The target is a phosphopantetheine-binding protein from Alteromonadaceae.

Target sequence: MNNEQTLKTVITRLILEIAPEADIESLDPNEDFREELDLDSIDFMNLLEAVNLETGVTISESDYDQVNTLQSMIEYIESKK

Starting antibody Fv, numbered sequentially along its heavy (HC) and light (LC) chains: VH: QVQLQESGPGLVKPSETLSLTCTVSGFSVGDYVHHWVRQAPGKGLEWLGVIAVLGDTKYNTPFTSRLTISVDTSKNQFSLKLSSVTAADTAVYYCARLELGAIAHWGQGTLVTVSS VL: EIVLTQSPDFQSVTPKEKVTITCRASQSVGTSLHWYQQKPDQSPKLLIKHATTLLSGIPSRFSGSGSGTDFTLTINSLEAEDAATYYCQQLYQLPATFGQGTKLEIK

The predicted pose of the binder on its target:
């Protein structure tokens, strides 16, 4: 399993742990998951904190608009390794 | 069904390398963050280090020159190596897994004694 | 490094009494403070995560409160099985740290 697939597995798990009713199976990885999954700002901040703990990558506040899709979040994390 | 199990030699000679393996089941080792924690006899818990899901490691300051944590996804295992051990490294060693920002799943622990 | 100082170090307690254990952090850890119970010859068991969230299967007599630097674990009606050592632990920043522990014994 490559890093992209590992990150996809991890991020989707974290989303479901934060928002158990999220319809992750219907999520387009290139659409804004906050809107598609109805995540509020507290959910998003909890997700970013969990991503930091799981990957070691901190997503700085200035970069939040670069990680609004599953695919862009994966790419961001991979770029910071 | 999440399980973690430490294994390795219970006796290690001074100056040698302590080597432990944690075998996990019920999940893929590469999909979670893992920690090592130890406890000297009669003492408190001491955090040793962590390996993130993509293999990045962070070690507690006293151990940065002696500690290596690694993952073997093909065996569903992660490992600890602590070089140049002394009697001060005698402890019960625990492997553990992160879940939702807390270290929630622990192995049973294994005692390692450093003695001549 | 964030130092966690627990109080008391040791307490002998009568069953059914209320027990309070405090944990003070040397700097703010937000709510990233967790409580563990450890019985002799056993691994630590997570009781409370994120200062206040009780883990599934943990008796409701356990509760946690606090944020920032001051945290409390409460056992509202002590049972004999609660005799153990209790640790607080922060994972707000690495290195992760534990308090020195609080040993509870039954009178």
């Amino acid at each position: 399993m490559n890093n992209e697939q590992t990150l996809k597995t991890v991020i989707t798990r974290l989303i479901l742990e934060i928002a158990p009713e999220a319809d992750i199976e219907s999520l387009d990885p290139n659409e804004d998951f906050r809107e598609e999954l109805d995540l509020d700002s507290i959910d998003f901040m909890n997700l970013l904190e969990a991503v930091n703990l799981e990957t070691g990558v901190t997503i700085s506040e200035s970069d939040y608009d670069q990680v609004n899709t599953l695919q862009s979040m994966i790419e961001y994390i991979e770029s910071k390794k | 069904q999440v399980q973690l199990q430490e294994s390795g030699p219970g006796l290690v000679k001074p100056s040698e390398t302590l080597s432990l393996t944690c075998t996990v089941s019920g999940f893929s080792v590469g999909d979670y963050v893992h920690h090592w924690v130890r406890q000297a006899p009669g003492k408190g818990l001491e955090w040793l280090g962590v390996i993130a899901v993509l293999g990045d490691t962070k070690y507690n300051t006293p151990f940065t020159s002696r500690l290596t944590i690694s993952v073997d996804t093909s065996k569903n295992q992660f490992s600890l190596k602590l070089s140049s051990v002394t009697a001060a490294d005698t402890a019960v060693y625990y492997c553990a897994r992160l879940e939702l920002g807390a270290i929630a799943h622990w192995g049973q622990g294994t005692l390692v004694t450093v003695s001549s | 490094e964030i130092v966690l100082t627990q109080s008391p170090d040791f307490q002998s307690v009568t069953p059914k009494e209320k027990v309070t254990i405090t944990c003070r952090a040397s700097q703010s850890v937000g709510t990233s403070l967790h409580w563990y119970q450890q019985k002799p010859d056993q691994s630590p068991k997570l009781l409370i995560k994120h200062a206040t969230t009780l883990l599934s299967g943990i008796p409701s007599r356990f509760s946690g409160s606090g944020s920032g630097t001051d945290f409390t674990l409460t056992i509202n009606s002590l049972e004999a099985e609660d005799a153990a050592t209790y640790y607080c632990q922060q994972l707000y920043q690495l290195p992760a740290t534990f308090g020195q522990g609080t040993k509870l014994e039954i009178k």

All structures and binding outcomes here are computed predictions, and none has been measured at the bench.

We begin with HC L54D and E99K, in CDR-H2 and CDR-H3. The starting design cannot be placed reliably on the target, so neither old residue has known contacts. I'd call the pair a loser for predicted binding. The variant cannot be placed either, which leaves the loss unexplained.

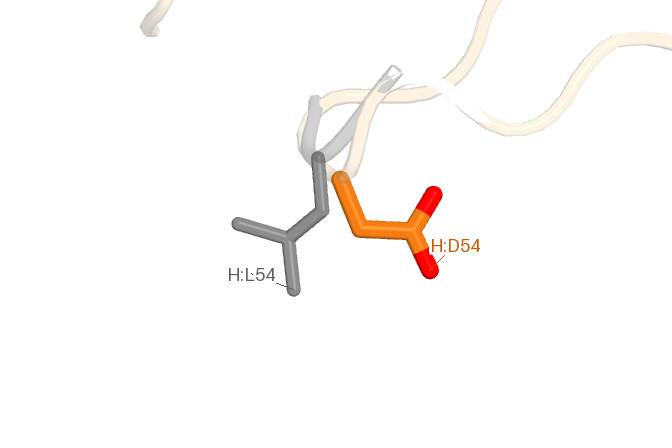
HC L54D, with the old side chain gray and the new one orange; target residues, blue in close-ups, are too distant to appear. These views use one predicted model apiece and draw its polar contacts as dashes; the text goes by what most predictions agree on, which may be fewer bonds.

Consider HC Y32S, which removes a CDR-H1 ring with no assignable partner. It tends to worsen predicted binding, and without a dependable pose I cannot say why.

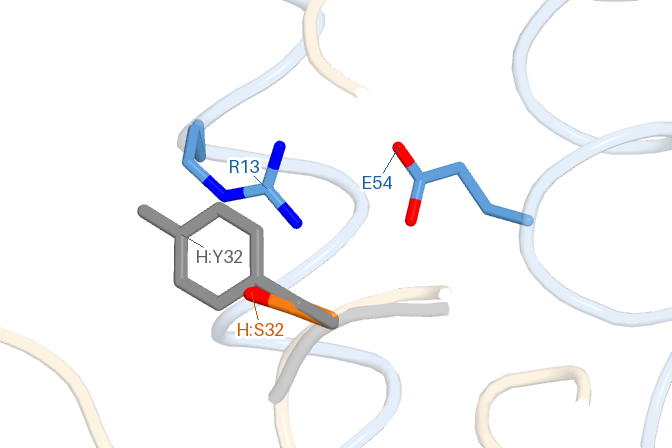
HC Y32S, with target Arg13 and Glu54.

HC D31Y and V53Y, with LC L91Y, put tyrosines into three loops whose contacts are likewise undefined. Engagement is expected to fade. No trustworthy complex emerges, and the starting design remains the incumbent.

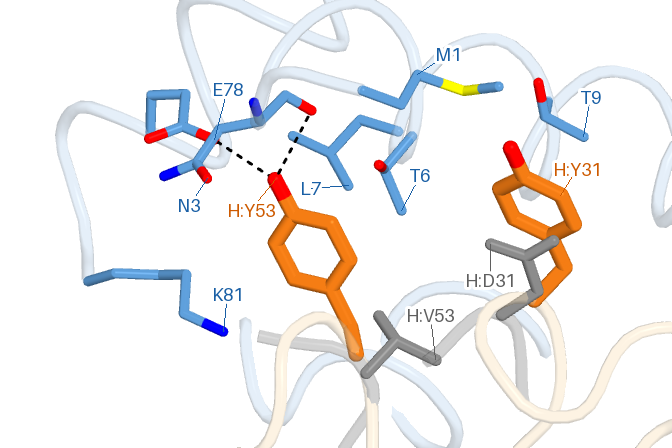
HC V53Y and D31Y, with target residues including Asn3, Thr6, Leu7 and Thr9.

The next variant, also built from that unplaced incumbent, carries HC D31L and G101M with LC L91W. It is predicted to be much the stronger binder and takes over. We now have an interface to read. HC Leu31 rests on target Thr6 and hydrogen-bonds through its backbone to target Arg13. HC Met101 covers target Ala50 and Leu53, and LC Trp91 meets that same leucine. Burying nonpolar helical surface probably anchors the antibody, though no single mutation can take the credit.

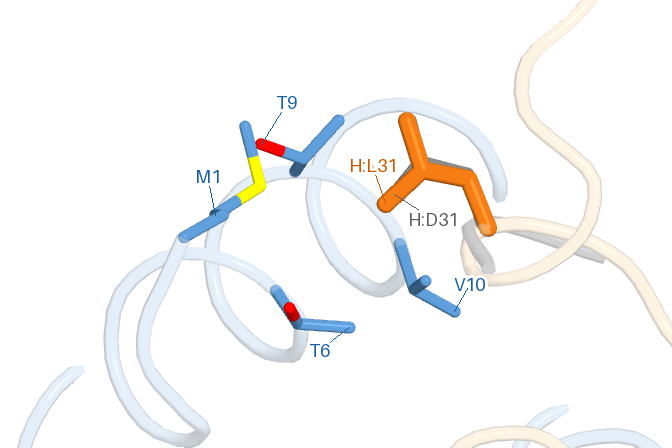
HC D31L, with target Met1, Thr6, Thr9 and Val10.

HC D56S and L100H replace an aspartate that grazes target Thr55 and Lys81 and a leucine lying against target Glu17. For predicted binding, the pair is strongly detrimental. The pose becomes uncertain, so I cannot tell which mutation does the damage.

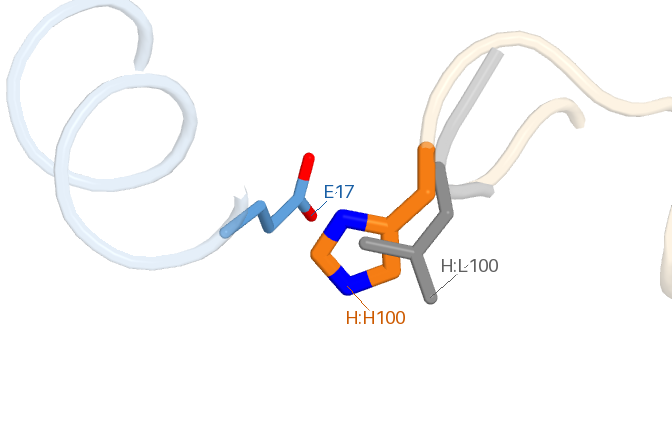
HC L100H overlaid on the incumbent's pose, with target Glu17.

HC Y32F takes the hydroxyl off a ring that leans on target Arg13. Alongside it, HC V53G removes a valine that contacts target Val10 and Glu54 and shares a main-chain hydrogen bond with the latter. I'd call this a heavy loser in the prediction. No reliable pose survives. Glycine may both leave a gap and loosen the loop, but the missing hydroxyl could matter too.

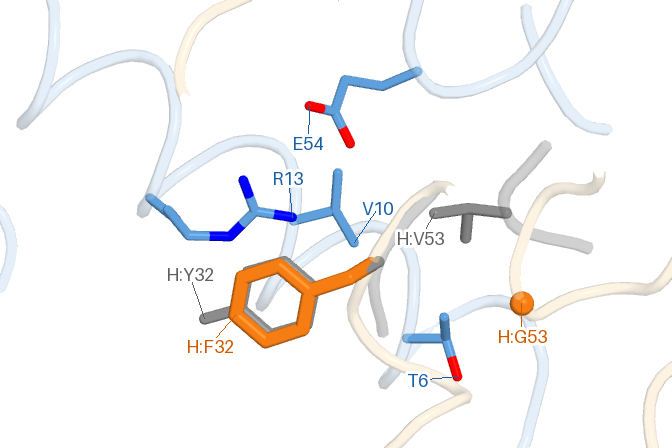
HC V53G and Y32F overlaid on the incumbent's pose, with target Thr6, Val10, Arg13 and Glu54.

Now consider HC L100A with LC W91L, shrinking the side chains that meet target Glu17 and Leu53, respectively. Together they greatly improve predicted binding, and both carry forward. HC Ala100 only brushes Glu17, the restored LC Leu91 keeps the Leu53 contact, and HC Leu98 now reaches Leu53 as well. Less bulk may let CDR-H3 settle onto that leucine, or spare the target's carboxylate a greasy neighbor. Evidently the pose does not require the tryptophan.

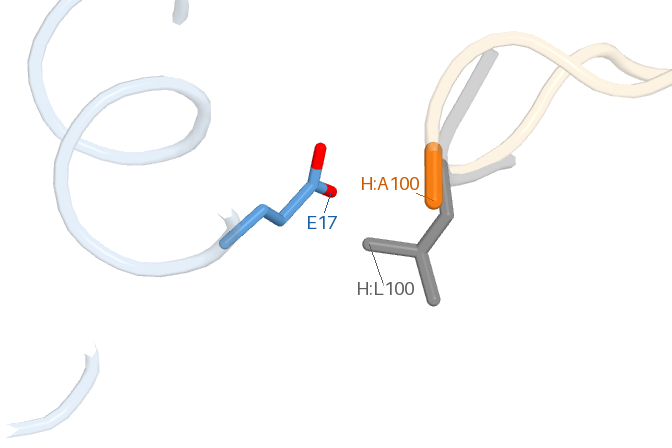
HC L100A, with target Glu17.

HC Y32E and V33W alter adjacent residues that sit against target Arg13 and Glu54, respectively. This variant's engagement is expected to fade sharply, and it has no convincing pose. Glutamate could in principle pair with the arginine, but losing the ring, or forcing tryptophan into a valine's space, may cost more.

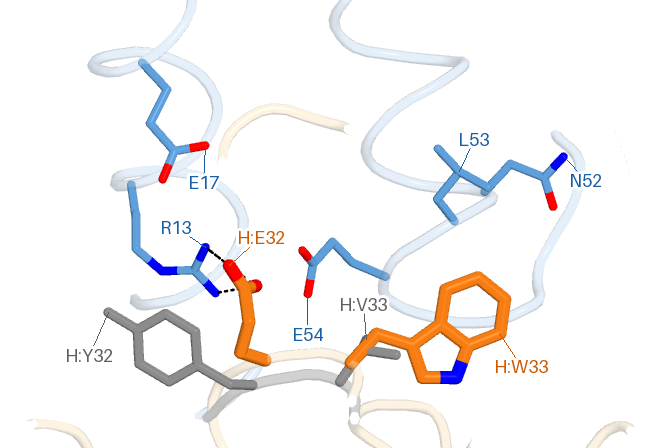
HC V33W and Y32E, with target Arg13, Glu17, Asn52, Leu53 and Glu54.

HC L54K changes just one residue of the incumbent, a leucine nestled against target Asn3, Thr6 and Leu7. The variant is predicted to be by far the weaker binder, and its placement becomes unreliable. I infer that this site prefers a compact hydrophobe, and nearby target Lys81 may make a positive charge especially unwelcome.

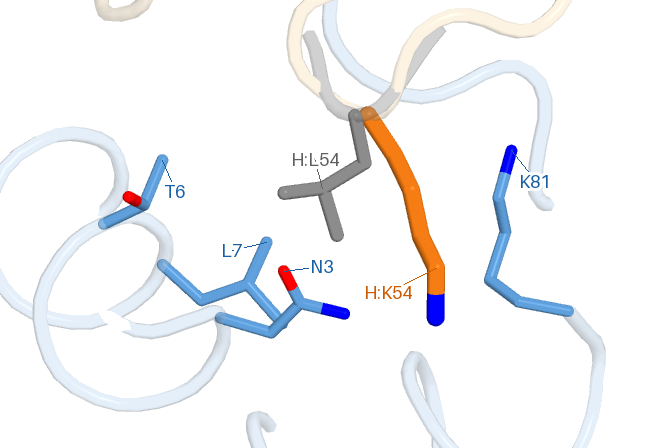
HC L54K overlaid on the incumbent's pose, with target Asn3, Thr6, Leu7 and Lys81.

HC L31W enlarges a leucine that now spans target Thr6 and Thr9, its backbone bonded to target Arg13. For modelled binding, the mutation is severely detrimental. Tryptophan keeps the hydrogen bond and the Thr9 contact but gives up Thr6. The rigid indole probably fits this helical face poorly, although that modest contact change hardly explains so large a loss.

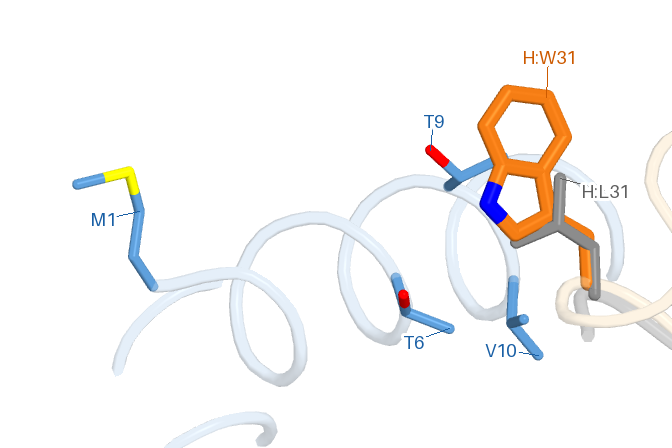
HC L31W, with target Met1, Thr6, Thr9 and Val10.

HC L31H, L54Q and L98R make three leucines polar or charged. The first two lie along the target's N-terminal helix, and the third touches target Leu53. I'd call the combination a major loser for predicted binding. There is no credible pose to inspect, but stripping nonpolar packing from several loops at once is a plausible cause.

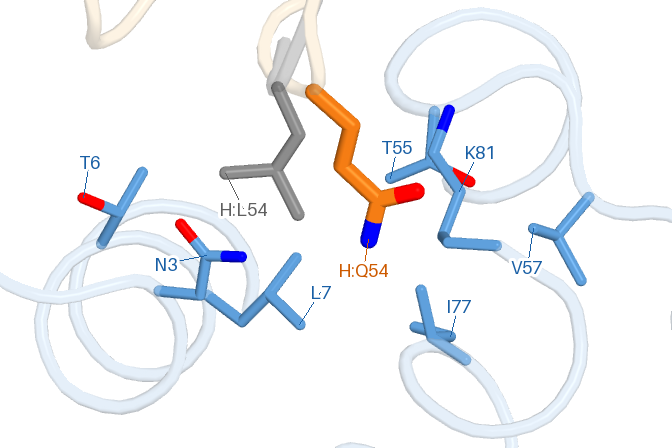
HC L54Q overlaid on the incumbent's pose, with target residues including Asn3, Thr6, Leu7 and Thr55.

Take HC Y32I with M101F, replacing the ring on target Arg13 and the methionine across target Glu49, Ala50 and Leu53. The pair tends to worsen computed binding. HC Phe101 keeps the methionine's partners and adds target Ile18 and Asn46, while HC Leu98 reaches target Glu54 and LC His50 hydrogen-bonds to target Glu49. HC Ile32, however, only skims the arginine. That loss may outweigh the gains, or the phenylalanine may fit less comfortably than its contacts suggest.

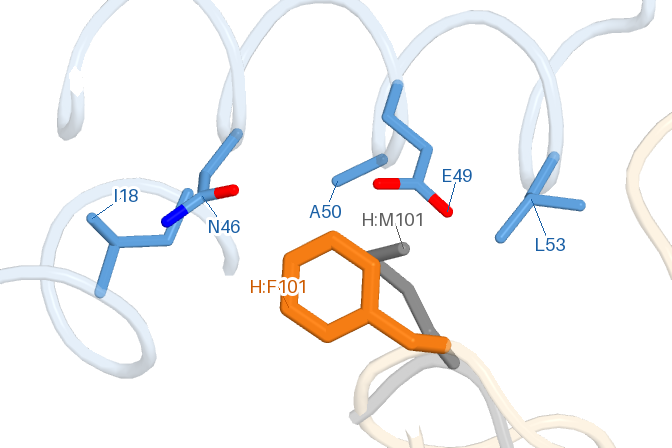
HC M101F, with target Ile18, Asn46, Glu49, Ala50 and Leu53.

HC A52N puts an amide where alanine touches target Thr55. Engagement is predicted to intensify, and this variant becomes the incumbent. HC Asn52 retains the contact and hydrogen-bonds to the threonine's backbone, while HC Leu54 trades target Thr6 for Thr55. That threonine ends a helix, where main-chain groups often lack partners, so the asparagine probably helps by satisfying one.

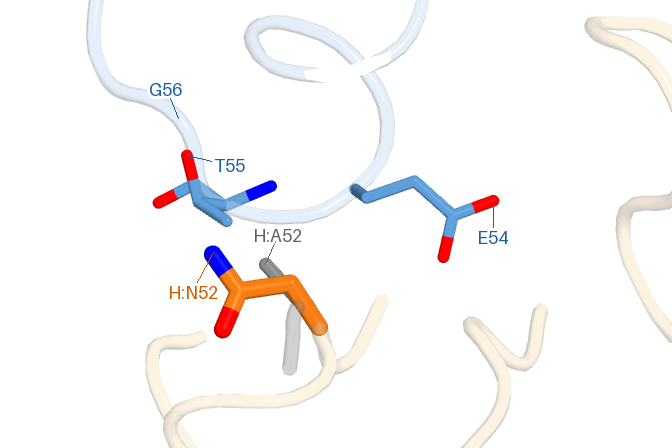
HC A52N, with target Glu54, Thr55 and Gly56.

Built on that incumbent, another variant combines HC Y32D and L54W with LC L91M. The tyrosine contacts target Arg13, the HC leucine meets target Asn3, Leu7, Thr55 and Lys81, and the LC leucine touches target Leu53. The prediction makes it a far weaker binder. HC Asp32 forms a salt bridge with Arg13 but sits near the like charge of target Glu54. HC Trp54 keeps the leucine's partners and bonds to the Thr55 backbone, yet HC Asn52 lets go of Thr55, HC Val53 leaves target Val10, and LC Met91 finds no lasting partner. The new bonds apparently cannot repay the disruption around them.

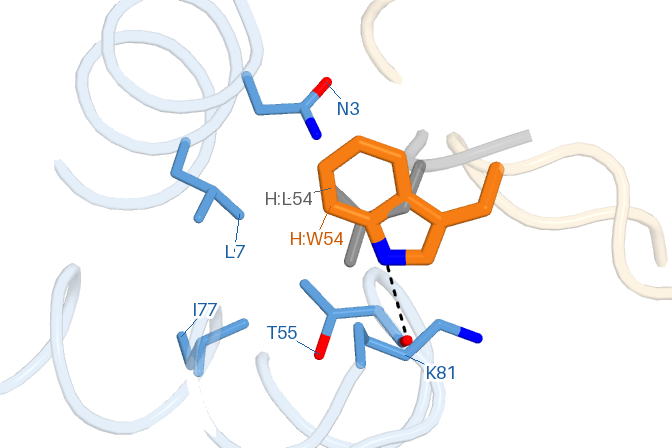
HC L54W, with target Asn3, Leu7, Thr55, Ile77 and Lys81.

LC Q93S shortens a CDR-L3 glutamine that makes no consistent contact with the target. For predicted binding it is neutral, and it is not kept. Serine makes none either, so the position probably lies outside the working interface.

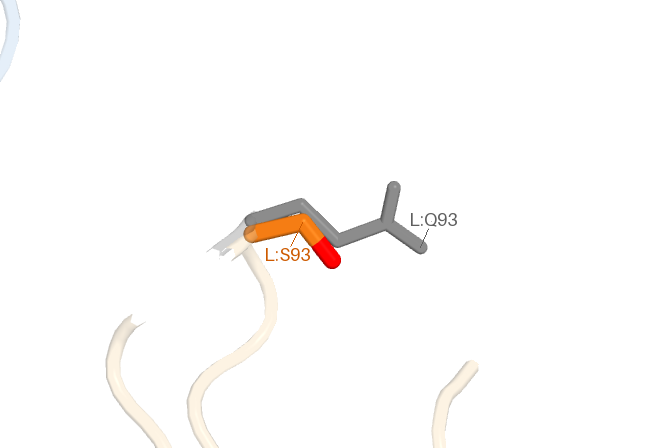
LC Q93S, with no target residue near enough to draw.

HC L31D, K58N and M101R replace the leucine on target Thr6 and Thr9, a lysine with no regular partner, and the methionine over target Glu49, Ala50 and Leu53. I'd call the set about neutral for predicted binding, and the incumbent stays. HC Arg101 preserves the methionine's packing, adding a salt bridge to Glu49 and a hydrogen bond to target Asn46. HC Asp31 retains only the backbone bond to target Arg13, and HC Leu54 slips off target Asn3. Gains and losses may simply cancel.

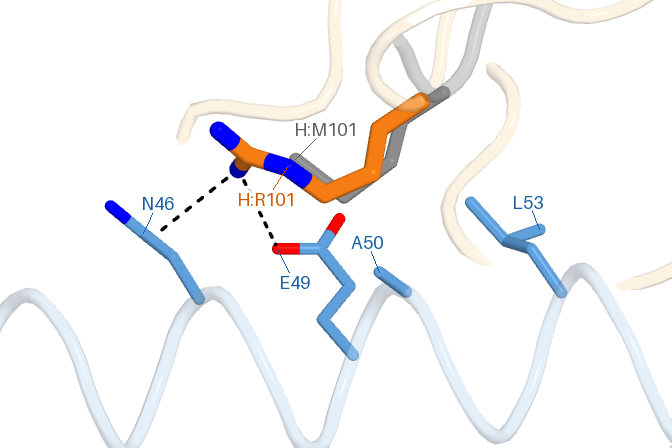
HC M101R, with target Asn46, Glu49, Ala50 and Leu53.

The best design overall carries HC D31L, A52N, L100A and G101M, with the LC back at its starting sequence. It has a well-defined modelled interface and is predicted to bind far better than the start.

Final sequence: VH: QVQLQESGPGLVKPSETLSLTCTVSGFSVGLYVHHWVRQAPGKGLEWLGVINVLGDTKYNTPFTSRLTISVDTSKNQFSLKLSSVTAADTAVYYCARLEAMAIAHWGQGTLVTVSS VL: EIVLTQSPDFQSVTPKEKVTITCRASQSVGTSLHWYQQKPDQSPKLLIKHATTLLSGIPSRFSGSGSGTDFTLTINSLEAEDAATYYCQQLYQLPATFGQGTKLEIK

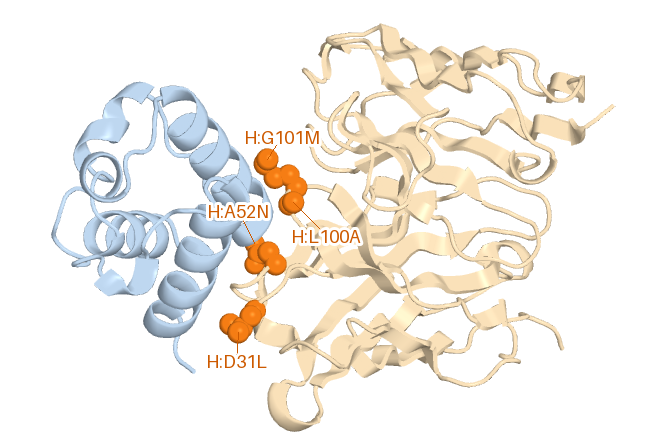
The final complex, with the target pale blue, the binder pale orange and side chains that differ from the start as orange spheres.

Against this target, the predictions favor moderately sized nonpolar side chains on two patches. HC Leu31, Val53 and Leu54 cover the target's N-terminal helix, while HC Leu98, HC Met101 and LC Leu91 gather around target Leu53. Between them, HC Tyr32 lies on target Arg13 and HC Val33 on target Glu54. Hydrogen bonds appear to set the register, running from the HC Leu31 and Val53 backbones to target Arg13 and Glu54, and from HC Asn52 to the backbone of target Thr55. A small residue seems to suit HC position 100, and arginine may be tolerated at HC 101, though neither is tested alone.

The predictions most clearly disfavor tryptophan at HC 31 and lysine at HC 54. Every variant that replaces HC Tyr32, Val53 or Leu54 also fares worse, usually with other mutations aboard. Added polar bonds look most promising where they leave the surrounding packing largely intact.